# A minibinder against an Acidobacteriota flavin reductase

The starting design was a helical minibinder of 91 residues, for which no reliable position on the target could be predicted. The target was a flavin reductase from Acidobacteriota, or possibly one domain of it. All structures and effects on binding described here were computed rather than measured, and are at best plausible estimates.

Target sequence: MPVTPDDFRAALSRFPSGITVVTSRGRAGEFHGITVSAFCSVSLDPPLVLVCIEKTTGSHDAVNETKTFAVNILGTGQDDLSERFSLPSMDKFDGVDLRTGFGGIPLLAAALVTLQCRLRNAYDGGDHTIFVGEDEDVSIRDGNPLVYFHGLYRDLHEA

Starting design: HREPLSKREVLEVLIEIADKYAEKVLEEGMDLDPAVMMLKREFKDFMFENKVPGKLMLAVMRAVARIAQDSGGDAELVFRRIKEALRELLR

In silico complex, binder last:
Amino acid sequence: MPVTPDDFRAALSRFPSGITVVTSRGRAGEFHGITVSAFCSVSLDPPLVLVCIEKTTGSHDAVNETKTFAVNILGTGQDDLSERFSLPSMDKFDGVDLRTGFGGIPLLAAALVTLQCRLRNAYDGGDHTIFVGEDEDVSIRDGNPLVYFHGLYRDLHEA
Amino acid sequence: HREPLSKREVLEVLIEIADKYAEKVLEEGMDLDPAVMMLKREFKDFMFENKVPGKLMLAVMRAVARIAQDSGGDAELVFRRIKEALRELLR
């Protein structure tokens, strides 16, 4: 019997992750943002990361058009940002505190970490594209990460 | 996709989804956390397919996430509070 989407999602939800919002700017100057947990480091030298973005999204097209994106790693208390950017709403950025990155990319001002990336490669990943970006700028704030496990947001506590 | 559903019609469907998962957890032994995860997906899919305004979708999803976070794994409490929040948001 084939693996159902629900069984696949259930299995993957047992792998805890951080949460990111991938932000980008389209060719017409419009902002895009999408909540992504499919993020990992790829290489130290050169510094590469990857994100997986669904092919049917405006964020997918924007990254392909402008060859830039930012990864905004979310911190504790930012579950509202995660929910906001997981929806297909056109007003995702209304009321969100932003900084401006290179090429005019929106950055989430309160994010725990921002990585500003130039697209290096894009690989077919089925219903997603795997975007590999070279990180060219980093900002880091103090704080703990927002954790996603079993479809719920968790706080990480350090002793 | 002909006409937008009314708030009452949206409420009725979301309540039916919540009741489905409540039964799966309370009577059929499904774990609470995966049930809430599947409930959230069905809520999002339904509301998106039926063109529910984005601000209302966000309010619903934020309420569900907060209730799941705050309720300490008490399944009956989670589903009761979700339905209460839906009735307030979709009044």

Each mutant was made from, and compared with, the best design so far, called the incumbent. All substitutions were in the binder.

1. Arg66→Pro altered helix 3, where the arginine had no assignable partner. The mutant's predicted binding fell short of the starting design's, and its placement remained uncertain. Proline lacks a backbone amide hydrogen and may have disturbed the helix.

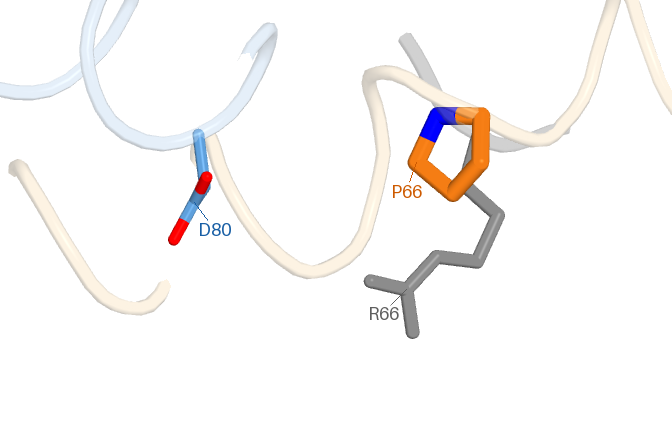
Arg66→Pro near target Asp80, with the old side chain in gray, the new one in orange and the target's residues in blue. These views use one predicted model apiece and draw its polar contacts as dashes; the text follows the consensus of the predictions, so the two can differ.

2. Arg41→Glu + Met61→Tyr + Gln69→Tyr reversed a charge in helix 2 and added two rings to helix 3, all at positions without defined contacts. Together they probably left the binder holding the target less tightly. No dependable binding mode emerged, so neither a cause nor a responsible substitution could be identified.

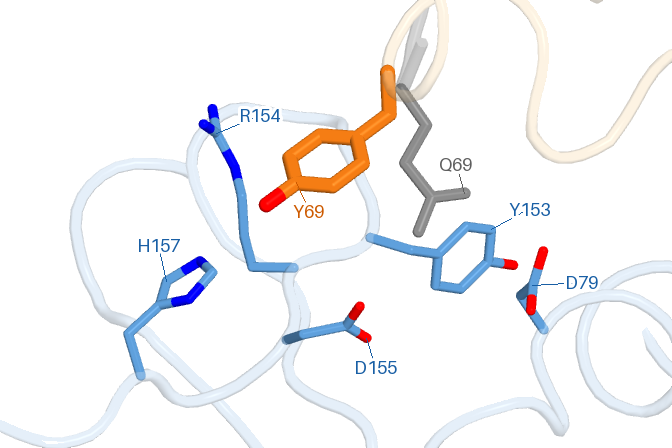
Gln69→Tyr with target Asp79, Tyr153, Arg154, Asp155 and His157.

3. Asp33→Leu replaced an acid early in helix 2, with no established partner, by a hydrophobic side chain. The mutant showed essentially unchanged binding in the prediction, and the starting design stayed. The binder could now be placed, with Leu33 against target His150 and Leu152, but this contact apparently did not suffice for a gain.

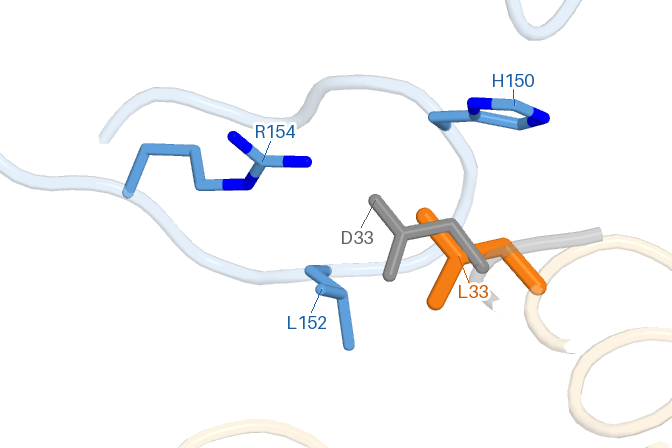
Asp33→Leu with target His150, Leu152 and Arg154.

4. Lys44→Trp exchanged a flexible cation in helix 2, its contacts undetermined, for a bulky ring. This presumably made the binder inferior to the incumbent. The complex was too uncertain to show whether the lost charge or the added bulk mattered.

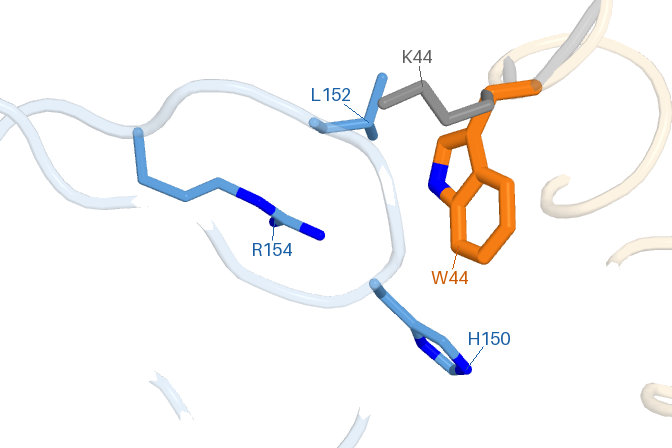
Lys44→Trp with target His150, Leu152 and Arg154, the old binder laid onto the new pose.

5. Gly54→Ile added a branched side chain near the start of helix 3, where no contact had been resolved. Predicted affinity diminished relative to the incumbent. The mutant also lacked a settled position, leaving the loss unexplained.

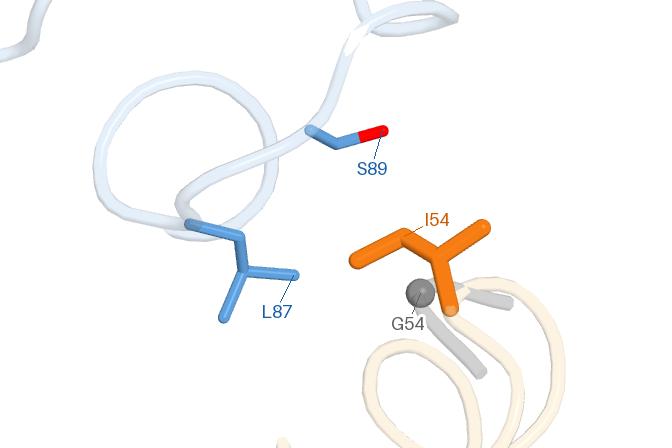
Gly54→Ile with target Leu87 and Ser89.

6. Lys40→Gln neutralized a helix 2 lysine whose partners were unknown. In modelled binding, the mutant underperformed the incumbent. The positive charge may have been useful, although there was no trustworthy interface in which to check this.

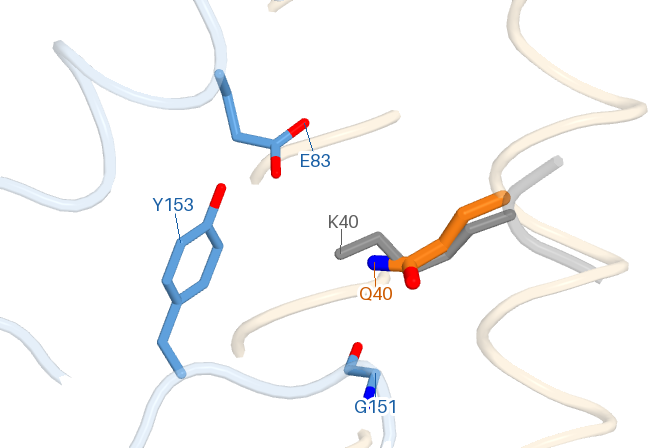
Lys40→Gln with target Glu83, Gly151 and Tyr153.

7. Pro34→Asp put an acid near the start of helix 2, in place of a proline without defined contacts. The binder probably held the target more tightly, and this mutant became the incumbent. It adopted a definite position, with Asp34 forming a salt bridge to target Arg14 and a hydrogen bond to target His150. These polar pairings plausibly anchored that end of the helix.

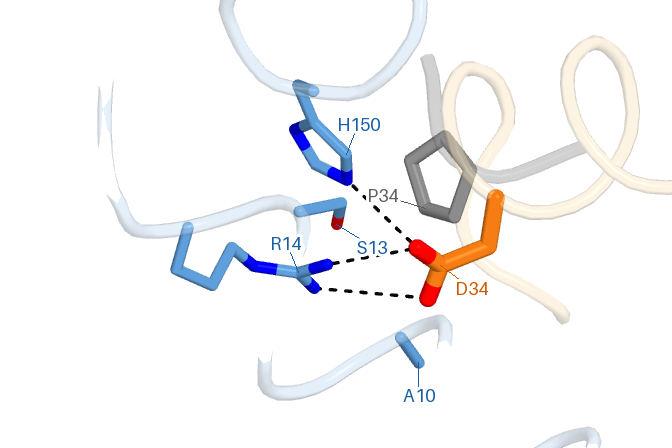
Pro34→Asp with target Ala10, Ser13, Arg14 and His150.

8. Met37→Leu changed a helix 2 residue that rested against target Ser13 and Gly151. The mutant showed reduced predicted binding. Leu37 only grazed those residues and target Arg9, Ala10 and Tyr148, although binder Gln69 gained packing against target Tyr153. The shorter, branched leucine seemed unable to fill the site as methionine had.

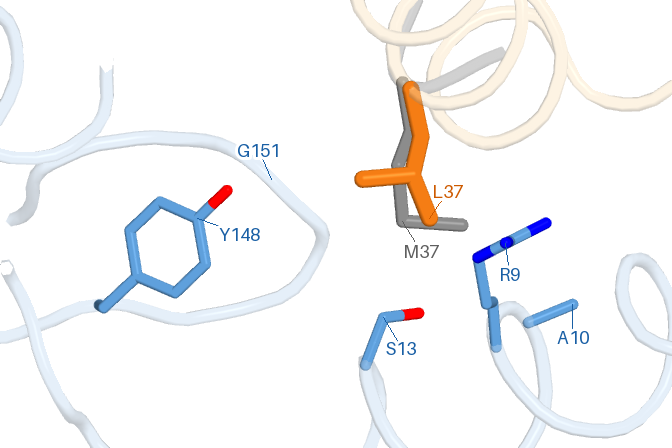
Met37→Leu with target Arg9, Ala10, Ser13, Tyr148 and Gly151.

9. Lys40→Glu + Phe48→Trp + Arg62→Gly affected helices 2 and 3. Lys40 had formed a salt bridge with target Glu83, while Phe48 lay against target Pro88 and Arg62 against target Asp80. The combination presumably made a poorer binder than the incumbent, and the defined binding mode was lost. Repulsion from Glu83, an oversized ring and a helix loosened by glycine were all possible causes, but could not be separated.

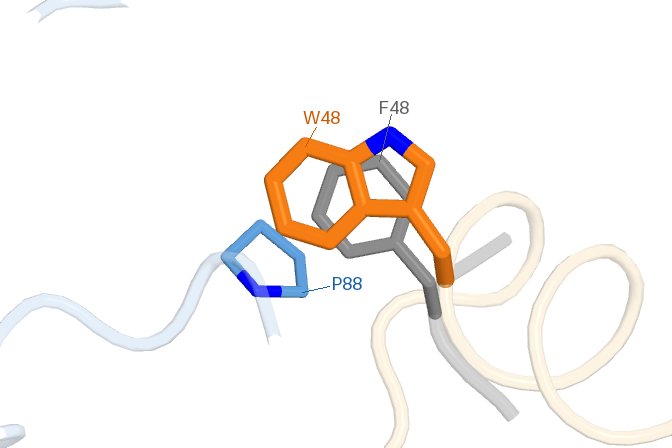
Phe48→Trp with target Pro88.

10. Ala65→His enlarged a helix 3 residue that touched target Tyr153. Predicted affinity was roughly retained, and the incumbent stayed. His65 hydrogen-bonded to target Asp79 and packed against it, Glu83 and Tyr153, while binder Met61 and Gln69 also gained contacts. Losses at binder Asp33, Leu58 and Arg62 may have offset these additions.

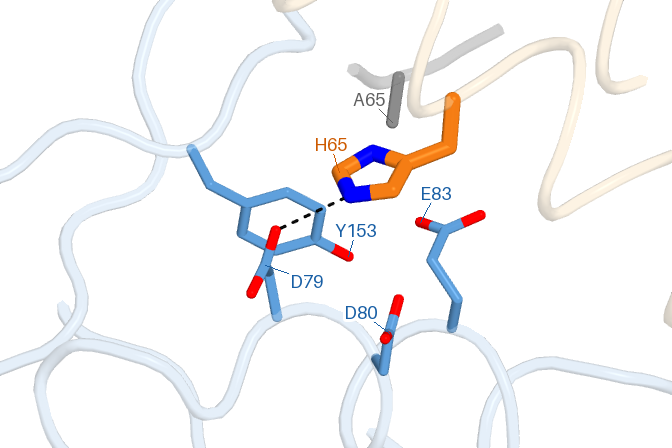
Ala65→His with target Asp79, Asp80, Glu83 and Tyr153.

11. Met37→Glu introduced a charge where methionine met target Ser13 and Gly151. The mutant's computed binding trailed the incumbent's. Glu37 made only glancing contact with target Ser13, Tyr148 and Gly151, and a new hydrogen bond from binder Gln69 to the backbone of target Tyr153 did not compensate. A carboxylate is costly to strip of water, and this one apparently found no partner to repay the cost.

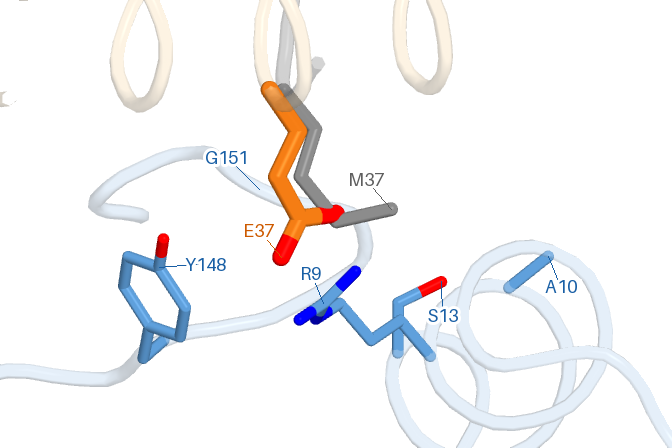
Met37→Glu with target Arg9, Ala10, Ser13, Tyr148 and Gly151.

12. Lys44→Glu reversed the charge of a helix 2 side chain lying against target Leu87. This probably left the binder less tightly bound. Glu44 sat close to target Glu83, suggesting repulsion between the acids. Binder Gln69 again gained contact with target Tyr153 without rescuing the mutant.

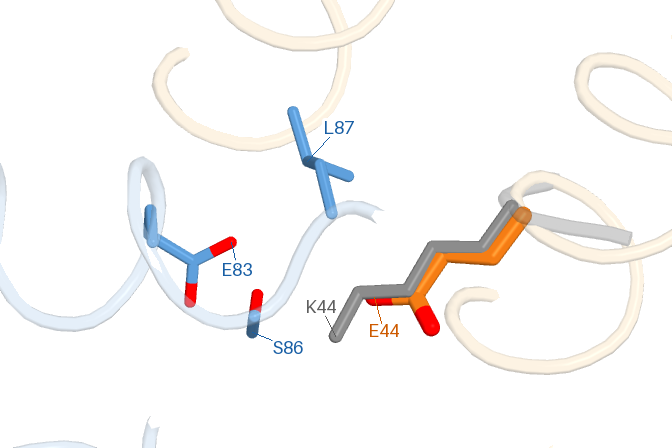
Lys44→Glu with target Glu83, Ser86 and Leu87.

13. Met38→Arg + Met57→Gln + Met61→Ile replaced three methionines. Met38 in helix 2 had touched target Asp6; in helix 3, Met57 had rested on target Leu87, and Met61 had brushed target Glu83 and Leu87. The mutant showed about the same predicted binding and was not kept. Arg38 added a salt bridge to Asp6, Ile61 settled against Glu83, and binder Met37 reached target His150, but Gln57 scarcely met Leu87. Gains and losses may have cancelled.

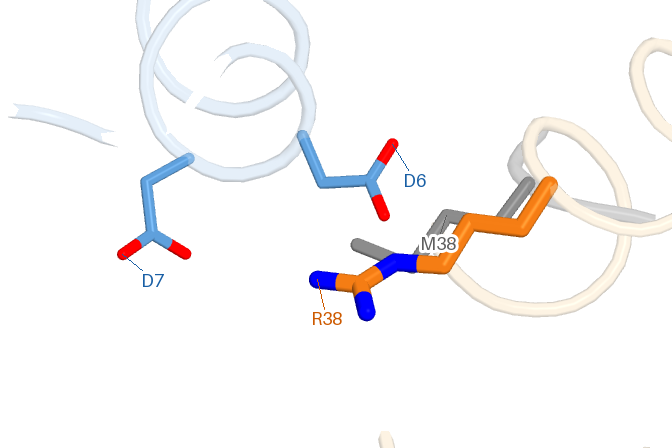
Met38→Arg with target Asp6 and Asp7.

14. Asp33→Tyr removed a helix 2 acid that lay against target His150 and formed a salt bridge with target Arg154. The substitution presumably made the binder far superior to the incumbent, which it replaced. Tyr33 gave up the salt bridge and packed across target His150 and Leu152. Binder Gln69 also packed against target Leu152 and Tyr153 and hydrogen-bonded to the latter's backbone. A broad ring likely suited this partly nonpolar patch. Leucine had reached the same residues without benefit in mutant 3, so the gain may have required the larger ring, the presence of binder Asp34, or both.

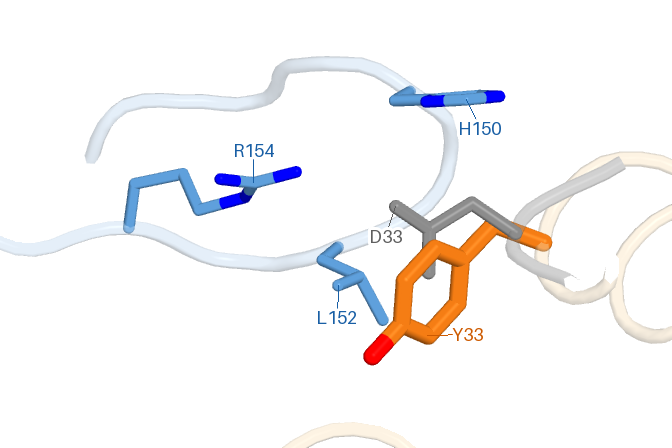
Asp33→Tyr with target His150, Leu152 and Arg154.

15. Met37→Phe placed a rigid ring where methionine now contacted target Arg9, Ser13 and Gly151. Expected affinity fell below the incumbent's. Phe37 kept only the contact with Arg9. Binder Asp34 also lost its hydrogen bond to target His150, and binder Arg66 its salt bridge to target Asp80. The ring probably fitted poorly and shifted the wider interface.

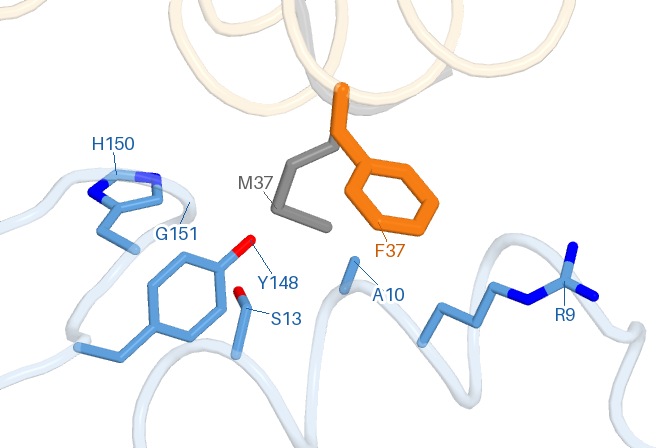
Met37→Phe with target Arg9, Ala10, Ser13, Tyr148, His150 and Gly151.

16. Arg62→Asn + Ala65→Asn + Arg91→Gln changed two helix 3 positions and the chain's last residue. Arg62 had formed a salt bridge with target Asp80, Ala65 had touched target Glu83, and Arg91 had no lasting partner. In predicted binding the mutant outperformed the incumbent, and all three substitutions were carried forward. Asn62 hydrogen-bonded to Asp80, Asn65 hydrogen-bonded to Glu83 and lay against target Tyr153, and Gln91 remained unengaged. Binder Lys44 took over the Glu83 salt bridge from binder Lys40, which bonded to the backbone of target Gly151. Binder Met61 gained packing on Glu83, while binder Met57 left target Pro88. The reorganized polar network plausibly explained the gain, though no single substitution could be credited.

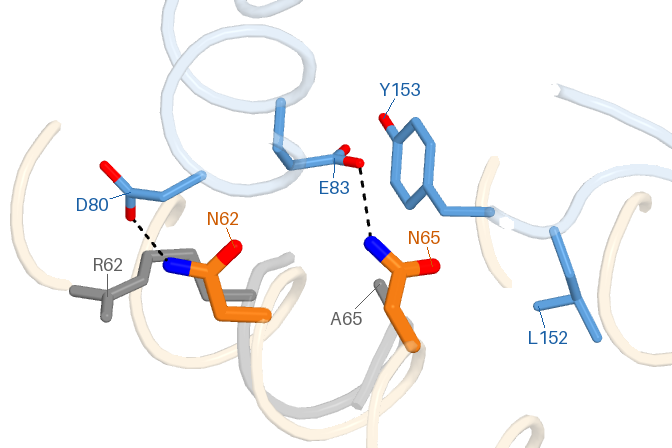
Arg62→Asn + Ala65→Asn with target Asp80, Glu83, Leu152 and Tyr153.

17. Asp34→Gly deleted the helix 2 side chain that paired with target Arg14 and His150. The binder probably held the target less tightly as a result. Gly34 hardly reached His150, and a substitute salt bridge from binder Asp31 to Arg14 did not restore the loss. This suggested that aspartate offered more than the mere absence of proline, although glycine may also have loosened the helix.

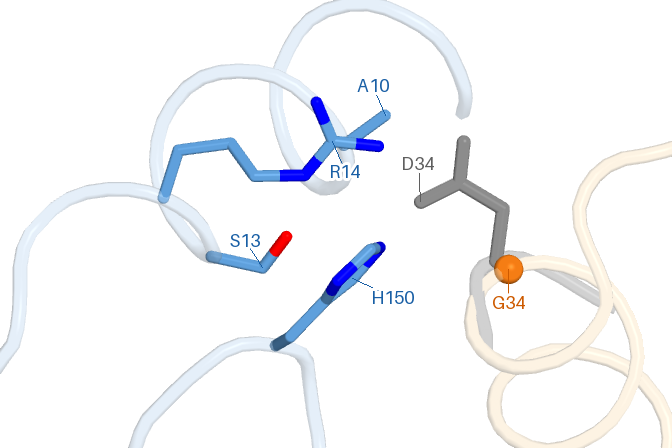
Asp34→Gly with target Ala10, Ser13, Arg14 and His150.

18. Lys44→Arg exchanged one cation for another in helix 2. The lysine had formed a salt bridge with target Glu83, hydrogen-bonded to target Ser86 and lain along target Leu87. The mutant showed little change in predicted binding, and lysine was kept. Arg44 retained only the packing on Leu87, implying that a long, positive side chain mattered more than those exact polar bonds.

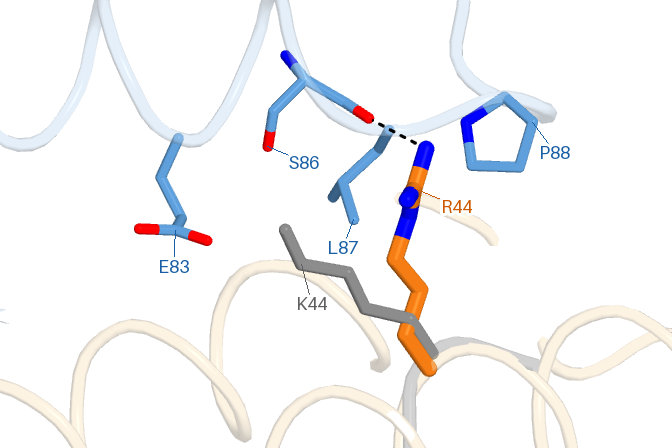
Lys44→Arg with target Glu83, Ser86, Leu87 and Pro88.

The best design of the series was mutant 16, which carried Asp33→Tyr + Pro34→Asp + Arg62→Asn + Ala65→Asn + Arg91→Gln. It was predicted to bind far better than the start, through a confidently modelled interface formed mainly by helices 2 and 3.

Final design: HREPLSKREVLEVLIEIADKYAEKVLEEGMDLYDAVMMLKREFKDFMFENKVPGKLMLAVMNAVNRIAQDSGGDAELVFRRIKEALRELLQ

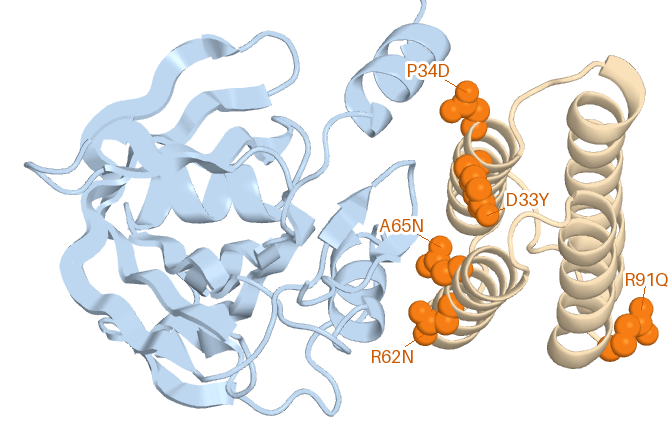
The whole final complex, with the target in pale blue, the binder in pale orange and the side chains that differ from the start as orange spheres.

The predictions favored a binder anchored early in helix 2, with an aromatic ring at position 33 over target His150 and Leu152, and an acid at 34 paired with target Arg14 and His150. At 37 they favored slender, flexible methionine against target Arg9, Ser13 and Gly151. Around the target's acidic Asp80 and Glu83, they favored positive side chains at binder positions 40 and 44, and small amides at 62 and 65, although the amides were tested only as part of a group. In the final model, binder Phe48, Met57 and Leu58 supplied nonpolar packing around the target's Leu87–Ser89 loop, and binder Ala68 and Gln69 covered the patch at target Leu152 and Tyr153.

The predictions disfavored leucine, glutamate or phenylalanine at binder position 37, an acid or a bulky ring at 44, and glycine at 34. On the weaker evidence of binders that could not be placed, they also disfavored loss of the charge at 40, isoleucine at 54 and proline within helix 3.